# Designing a minibinder against a DUF305 domain-containing protein

The target is a DUF305 domain-containing protein, or possibly one domain of it: MRHHLWRTAAPTALLVLAGLALAGCGDNSDSGTMPGMDHGAPSSTQSSSAPAAGDFNDADVTFATQMIPHHQQAVQMANMADYNASAPAVKKLAKAIRAAQGPEIKTLSAWLTSWGKPVPTPSHGDHSAHEMPGMLSEDELSDLGNASGSTFDRLWAQQMIKHHQGAIGMAKAEQTGGRNAGAVDLARKIATDQAREIAALQRLLARLPAD

The starting binder is: DSKKKFQALKKAILDAYEALTIMPGSVPDADIDELAKHMKKLKKDPDSLKKLEDFAALVARLAAKA

Here is the predicted structure of the unmutated complex.
Amino acid sequence: MRHHLWRTAAPTALLVLAGLALAGCGDNSDSGTMPGMDHGAPSSTQSSSAPAAGDFNDADVTFATQMIPHHQQAVQMANMADYNASAPAVKKLAKAIRAAQGPEIKTLSAWLTSWGKPVPTPSHGDHSAHEMPGMLSEDELSDLGNASGSTFDRLWAQQMIKHHQGAIGMAKAEQTGGRNAGAVDLARKIATDQAREIAALQRLLARLPAD
Amino acid sequence: DSKKKFQALKKAILDAYEALTIMPGSVPDADIDELAKHMKKLKKDPDSLKKLEDFAALVARLAAKA
């Protein structure tokens, strides 16, 4: 028995998703990250894209390659707080984390492109996401996404602390081994800012109800 | 069987939401807030086709802007 209620909605929603996938694969935002390293720059002086085209080594590439998916998961966790969190302090901190890490993803991606290296694509729970320090597994993300109220708030804060600790470790490795001045400077900023955010998360966690 | 199709559709829409919102600079904070409001409605009524469709339409609209 076919109810009229179902026959138009499903096809419409599917078409919407197909359109979104195409838009998500769009090549906007990366036009400035294309190899503009054509040596035919006007003015005939040195390369005009100095910060992006600077000297780099394998540590810089590893840092950018690993930090992109690491940051993307932090943004995903922050988005979950908008609809799952009950504490205003959790929502406020999540918005601050998203605001800081989104632009950093763009910068890291631009560097990989300018270095002629592949930019990691968003993963759908690939094993590589689990292998980086402090990353949540697919099951841990699912558990977080399904939590609500004070249970969410506590779990989010605990997992974001571990997540930040992993990012700081990667950032310190870049500071030690990296050659690209921009990437080393960003790594220093990440380590400093995320240590400050860990302190904020710890204070928040101390004030949240126990489960 | 129709329950299986609904859950597959819901997963696809949630995957599209995640892809949209982790892209740098693609979605302003105000639009993130609007998405969160729709997600809350969907979580309160997780089997509602209407709420899933409303969420999907919002995701599509924001993706076209990005």
């Amino acid at each position: 028995m076919r109810h009229h209620l179902w026959r138009t909605a499903a096809p419409t929603a599917l078409l919407v998703l197909a359109g979104l996938a195409l838009a998500g694969c769009g090549d906007n935002s990366d036009s400035g990250t294309m190899p503009g390293m054509d040596h035919g720059a006007p003015s005939s002086t040195q390369s005009s894209s100095a910060p992006a085209a600077g000297d780099f080594n394998d540590a810089d590439v590893t840092f950018a390659t690993q930090m992109i998916p690491h940051h993307q998961q932090a943004v995903q966790m922050a988005n979950m707080a908008d609809y799952n969190a009950s504490a205003p302090a959790v929502k406020k901190l999540a918005k601050a984390i998203r605001a800081a890490q989104g632009p950093e993803i763009k910068t890291l991606s631009a560097w990989l492109t300018s270095w002629g290296k592949p930019v990691p694509t968003p993963s759908h729970g690939d094993h590589s996401a689990h292998e980086m320090p402090g990353m949540l597994s697919e099951d841990e993300l699912s558990d977080l996404g399904n939590a609500s109220g004070s249970t969410f708030d506590r779990l989010w804060a605990q997992q974001m602390i571990k997540h930040h600790q992993g990012a700081i470790g990667m950032a310190k490795a870049e500071q030690t081994g990296g050659r690209n001045a921009g990437a080393v400077d960003l790594a220093r900023k990440i380590a400093t800012d995320q240590a400050r955010e860990i302190a904020a998360l710890q204070r928040l966690l101390a004030r949240l109800p126990a489960d | 069987d129709s329950k299986k199709k609904f859950q597959a559709l819901k997963k696809a829409i949630l995957d599209a939401y995640e892809a949209l919102t982790i892209m740098p600079g693609s979605v302003p904070d105000a639009d993130i807030d609007e998405l969160a409001k729709h997600m809350k409605k969907l979580k309160k009524d997780p089997d509602s086709l209407k709420k899933l469709e409303d969420f999907a339409a919002l995701v599509a609209r924001l993706a076209a802007k990005a």

Nothing here is measured in an experiment: all structures and effects on binding are a model's predictions.

## Helix 1 and its surroundings

What happens when the starting binder receives the swaps T21Y and E53I? T21, in helix 1, forms a hydrogen bond with target N79, while E53, in helix 3, rests against target A9.

Result: The candidate ranks far lower than its parent, and the model cannot place it reliably on the target. Tyrosine may be too large to reproduce the threonine's close hydrogen bond, though either swap could be responsible.

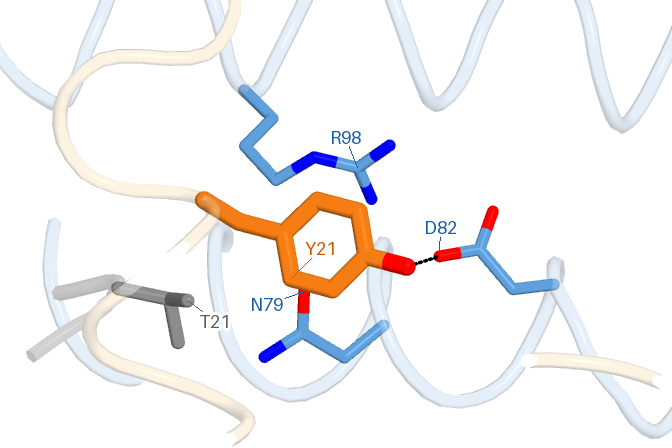
T21Y is shown with target N79, D82 and R98, with the old side chain in gray, the new one in orange and the target's residues in blue. These views use one predicted model apiece and draw its polar contacts as dashes; the discussion ignores those that don't recur across predictions.

How does the binder fare with two aromatic swaps, A12F and M39Y? In the parent, A12 of helix 1 touches target L17, and M39 of helix 2 lies against target Y83.

Result: Predicted affinity falls sharply, and no dependable binding arrangement emerges. Both positions already meet the target, so a rigid ring at either may need more room than is available.

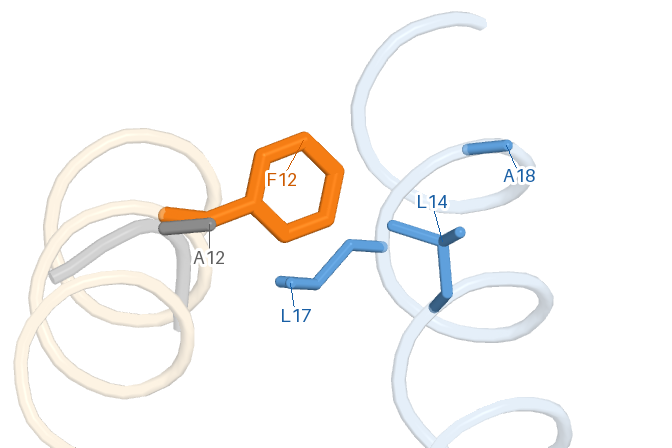
A12F is shown beside target L14, L17 and A18.

What do E18Y and A19V do together in helix 1? E18 lies against target Q76, whereas A19 has no consistent partner on the target.

Result: The modelled interface improves, and this candidate becomes the parent. Y18 keeps the contact with Q76 and extends to target S123 and H124, while V19 grazes target P122. Elsewhere, binder K43 gains a hydrogen bond to the backbone of target A147. The broad tyrosine ring plausibly helps by spanning from a target helix to a nearby loop, but its share cannot be separated from the valine's.

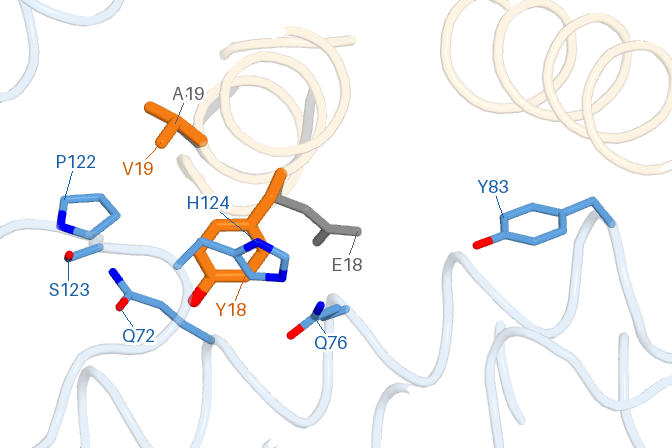
E18Y and A19V appear with target residues including Q76, P122, S123 and H124.

What follows from A16D and Y18V, again both in helix 1? A16 lightly brushes target V16 and L20, and Y18 covers target Q76, S123 and H124.

Result: This is a much poorer predicted binder, with no trustworthy placement. Aspartate brings a charge next to hydrophobic side chains, where shedding water is costly, and valine lacks the reach of tyrosine. Either change, or both, could explain the loss.

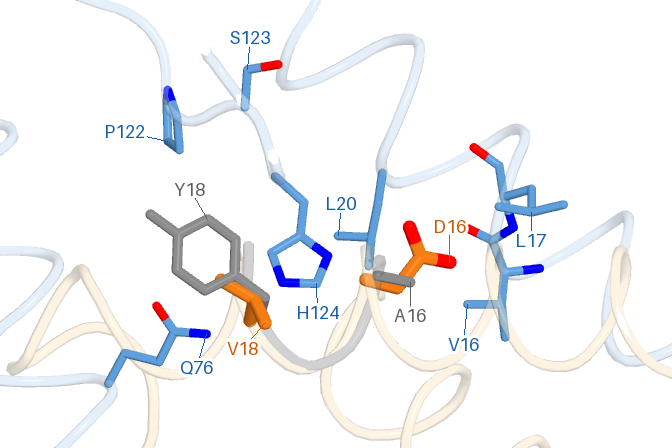
A16D and Y18V are drawn with target residues including V16, L20, Q76 and H124.

How does the single swap I13H affect the design? I13, in helix 1, sits against target A13.

Result: The swap is expected to reduce affinity greatly, and the model no longer settles on a complex. Histidine is more polar than isoleucine and differently shaped, so it probably suits this hydrophobic stretch of target helix poorly.

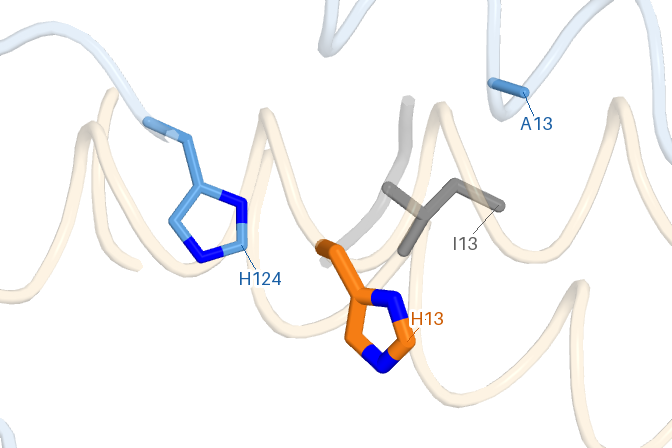
I13H is shown with target A13 and H124.

## Charged positions and the end of helix 1

What difference does the extra methylene group of D29E make? D29, in helix 2, forms a salt bridge with target R98.

Result: Predicted affinity rises, and E29 is carried forward. It pairs with target K95 as well as R98, which suggests that the longer side chain delivers the same negative charge to a more useful spot. The gain comes even though binder I22 loses touch with target Q76 and binder K43 gives up its hydrogen bond to the target's A147 backbone.

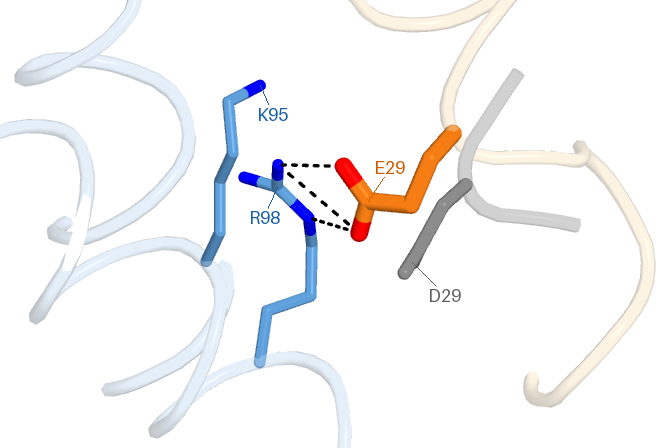
D29E is drawn alongside target K95 and R98.

What if two charges are reversed, through K5E and E53K? In the current parent, K5 of helix 1 touches target W6, and E53 of helix 3 touches target L5.

Result: The ranking is essentially unchanged, so the parent stays. Neither new residue holds a steady contact, and binder L9 also parts from target W6. These contacts near the start of the target chain seem to contribute little.

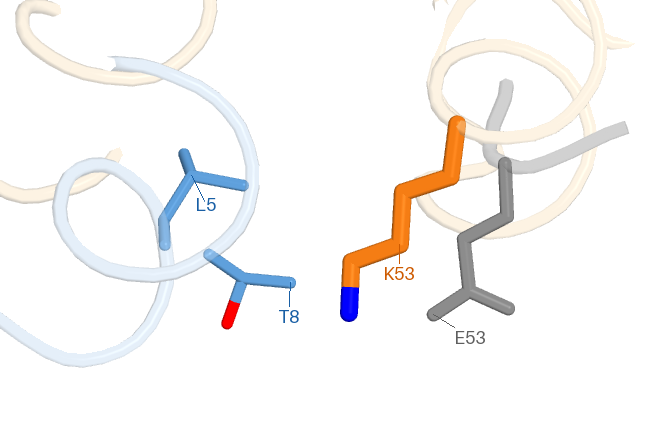
E53K appears with target L5 and T8.

What comes of trimming the end of helix 1 with I22V? I22 nestles against target Q72, V75 and P122.

Result: The candidate ranks higher and takes over as the parent. V22 keeps those partners and adds target Q76. Binder M23 now meets target P122, and binder K43 rests on target N84 and recovers its hydrogen bond to the A147 backbone, while binder L9 loses target W6. Valine is still branched and hydrophobic, and its smaller size may let the surrounding surfaces settle closer together.

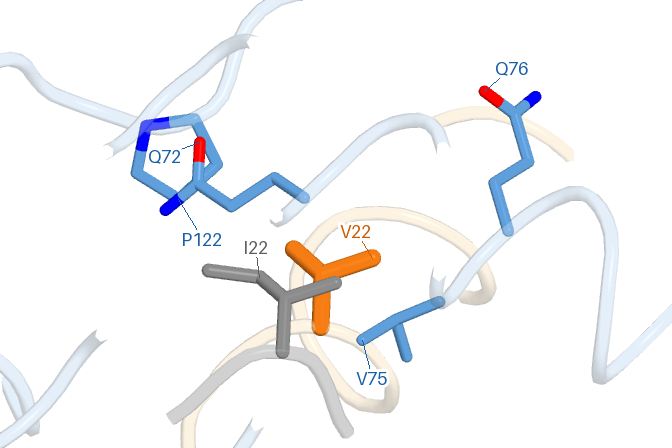
I22V is shown among target Q72, V75, Q76 and P122.

How does the design respond to E29K in helix 2? The parent's glutamate makes salt bridges with target K95 and R98.

Result: The modelled interface deteriorates severely, leaving the binder's position uncertain. The likely cause is electrostatic: lysine removes the salt bridges and puts a positive charge beside a patch that is already positive.

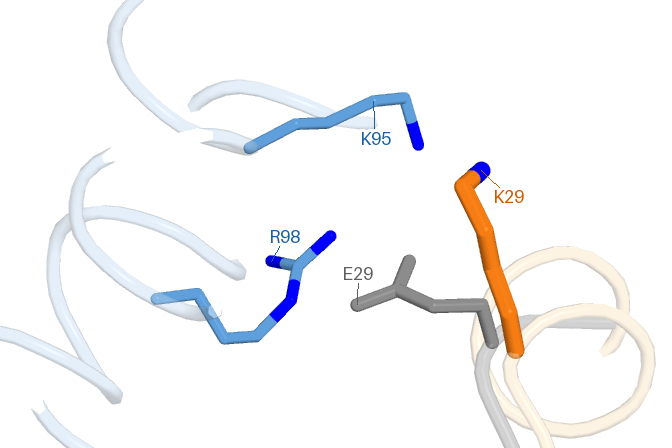
E29K is pictured with target K95 and R98.

## Around target Y83, Q76 and R98

What is the effect of K43F in helix 2? K43 lies along target Y83 and N84, and it forms hydrogen bonds with N84 and with the backbone of target G145 and A147.

Result: Predicted affinity falls steeply. F43 touches target N146 in place of the lysine's partners. Binder K40 is no longer close to the like charge of target K91, but any relief is evidently too small to compensate. A phenyl ring cannot replace the hydrogen bonds of an amino group, which probably accounts for the drop.

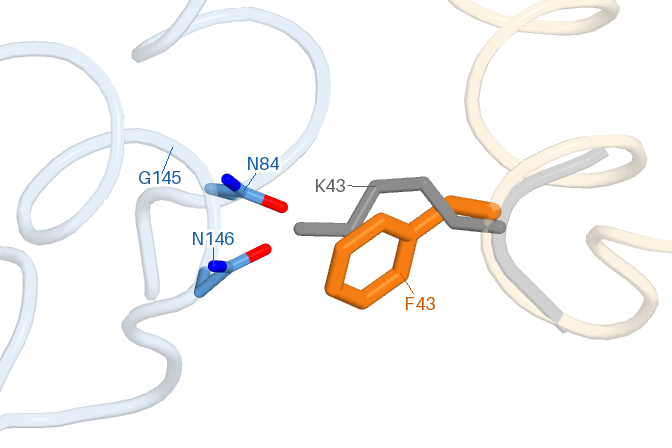
K43F is shown with target N84, G145 and N146.

Where do the shorter side chains of I32V and K43N leave helix 2? I32 only skims target N79, D82 and R98, while K43 engages target Y83, N84, G145 and A147.

Result: The pair makes a poorer predicted binder. V32 skims the same residues as before, but N43 keeps only faint contact with Y83 and N84. Asparagine can form hydrogen bonds, yet it seems too short to reach the lysine's partners. That is the likelier cause, although I32V may contribute.

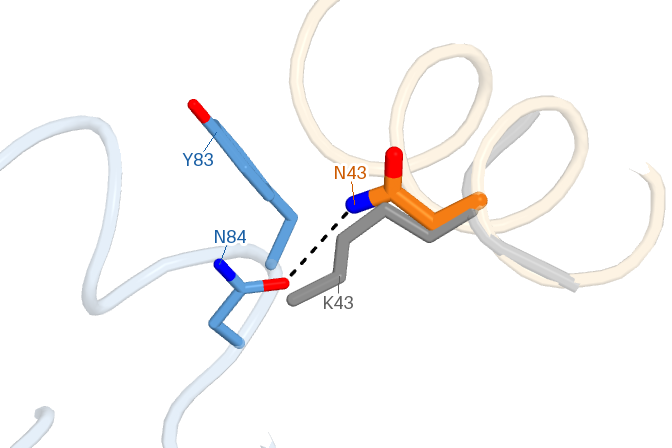
K43N is drawn beside target Y83 and N84.

How do Y18S and K40V compare with the parent? Y18, in helix 1, now lies against target Q76, P122 and H124. K40, in helix 2, touches target Y83 and sits near the positive charge of target K91.

Result: This candidate ranks lower. The binder shifts, S18 makes only glancing contact with Q76, and binder K43 loses its hydrogen bond to the target's A147 backbone. V40 still touches Y83. Losing the ring's contact with the target loop may outweigh any benefit from removing the charge near K91.

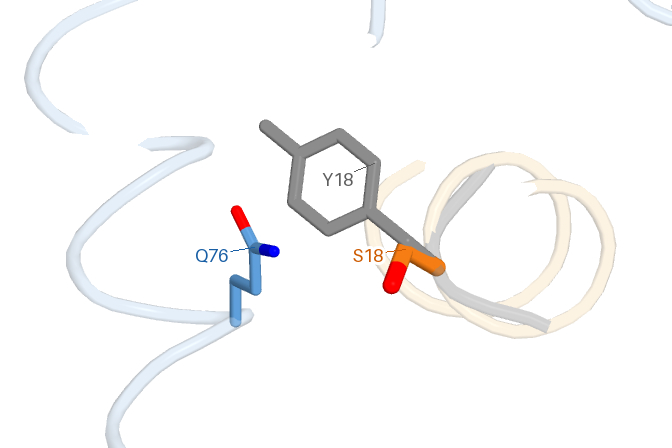
Y18S is shown with target Q76.

What about Y18L in helix 1, combined with A66F at the binder's tail? Y18 meets target Q76, P122 and H124, and A66 has no lasting contact with the target.

Result: A large fall in predicted affinity follows. L18 retains only Q76, and F66 finds no regular partner. Binder A63 gains target L20, but binder M23, P24 and A36 lose their contacts with target P122, G102 and Y83, respectively. Hydrophobic character alone may not substitute for tyrosine's long, flat ring, though an indirect effect of A66F cannot be excluded.

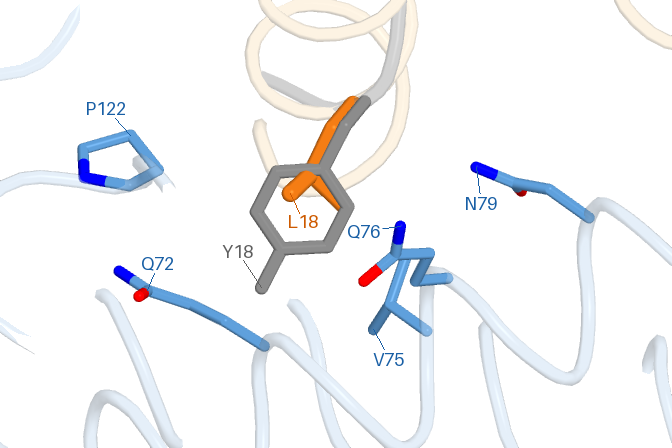
Y18L appears with target Q72, V75, Q76, N79 and P122.

What happens with P28T and I32Y? P28, in the loop before helix 2, has no stable target contact, and I32, within that helix, just brushes target N79, D82 and R98.

Result: The swaps are expected to enhance affinity, and both pass into the new parent. Y32 makes fuller contact with N79 and R98, while T28 remains without a partner. The binder moves, so that its V19 leaves target P122 and its K43 loses both the packing against target N84 and the hydrogen bond to A147. Tyrosine may fill space that isoleucine leaves open, but replacing proline could also help by loosening the loop.

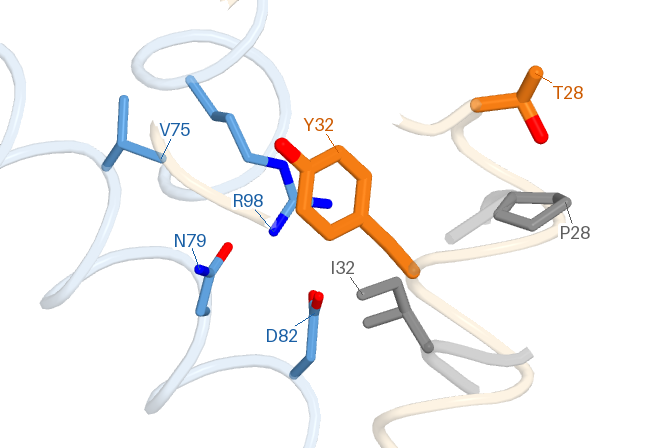
I32Y and P28T are shown with target V75, N79, D82 and R98.

## Helix 3

What does adding a charge to helix 3 through A57K do? A57 makes no sustained contact with the target.

Result: Predicted affinity stays about level, and the swap is not kept. The binder's placement changes, but K57 has no steady partner either. The side chain probably remains in solvent, where lysine is easily accommodated.

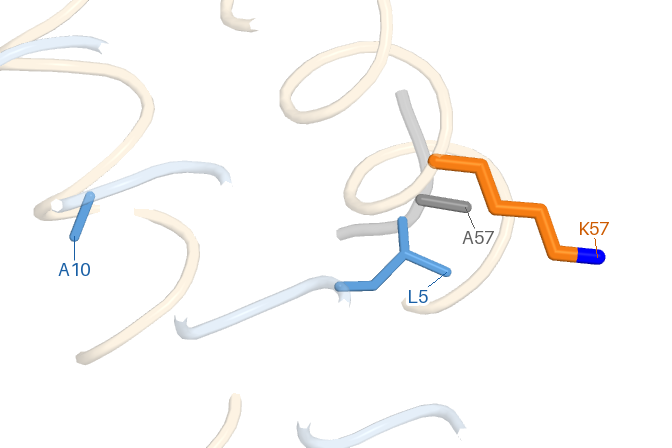
A57K is drawn with target L5 and A10.

How does E53L fare on its own? In this parent, E53 of helix 3 grazes target A10 and A13.

Result: The candidate ranks about even with the parent, which is retained. L53 has no persistent contact, the binder shifts, and its V19 comes to touch target L20. Along with the neutral candidate containing E53K, this suggests that position 53 is tolerant. It also points to T21Y as the likelier problem in the first candidate, without proving it.

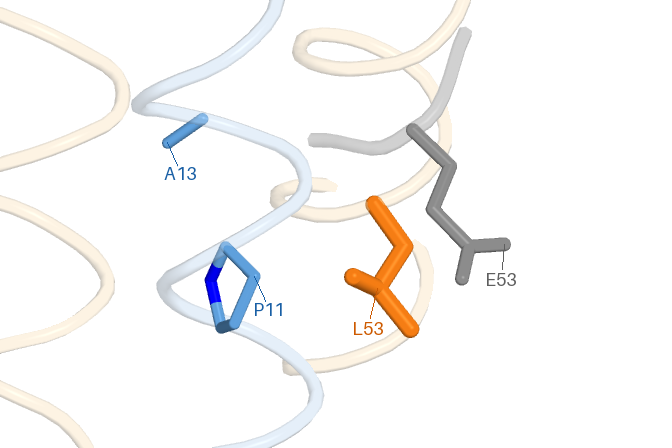
E53L is pictured with target P11 and A13.

What do A56D and A64P do to helix 3? A56 rests against target V16, while A64 has no regular contact with the target.

Result: The candidate ranks far lower, and the model offers no convincing arrangement for the complex. Aspartate sets a charge against a hydrophobic valine, and proline lacks the backbone hydrogen that a helix uses for hydrogen bonding. Either could be the cause.

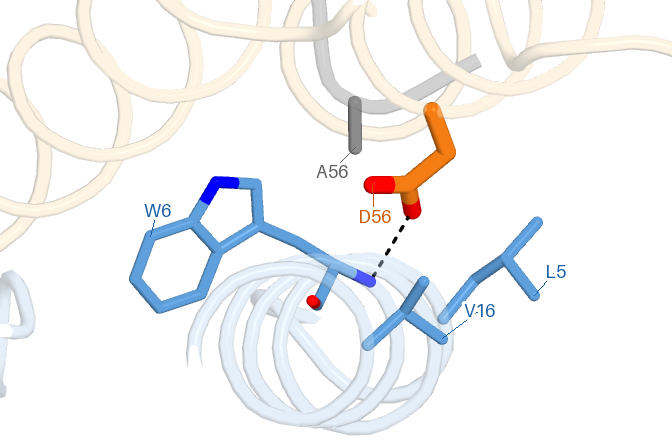
A56D is shown with target L5, W6 and V16.

## The interface as a whole

The best design overall carries E18Y, A19V, I22V, P28T, D29E and I32Y. It ranks far higher than the starting binder, and its interface is predicted with confidence.

Its sequence is: DSKKKFQALKKAILDAYYVLTVMPGSVTEADYDELAKHMKKLKKDPDSLKKLEDFAALVARLAAKA

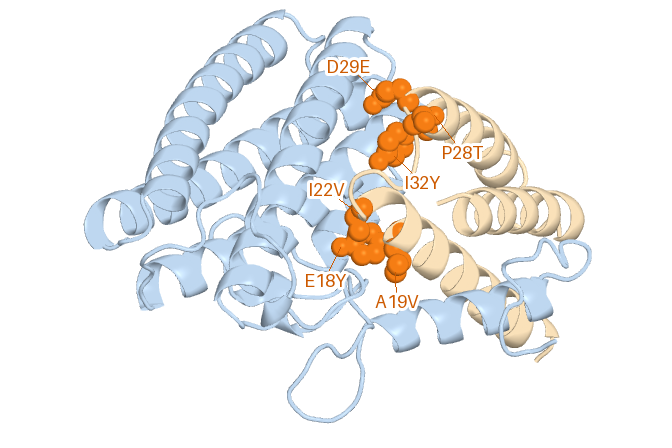
The final complex is shown with the target in pale blue, the binder in pale orange and the side chains that differ from the start as orange spheres.

What does this target want from a binder? Along the target's hydrophobic helix, at A13, V16, L17 and L20, the predictions favor nonpolar partners such as binder L9, A12, A16, A56 and V59, and they prefer isoleucine to histidine at binder position 13. Around target Q76 and the loop from P122 to H124, they favor a compact valine at binder position 22 and apparently a tyrosine at 18, although that position is only ever changed alongside another. Nearby, binder T21 keeps its hydrogen bond to target N79.

On helix 2, the predictions favor glutamate at 29, long enough to reach target K95 and R98, and lysine at 43, which offers hydrogen bonds to target N84 and the G145 backbone. Tyrosine at 32, introduced together with T28, appears to suit target N79 and R98. The swaps at binder positions 5, 53 and 57 bring no predicted gain.

The clearest things to avoid are a positive charge at 29, histidine at 13 and a side chain at 43 that cannot make lysine's hydrogen bonds. Paired swaps also caution against aspartate facing the hydrophobic target helix, bulky rings at binder positions 12, 21 and 39, and proline within helix 3.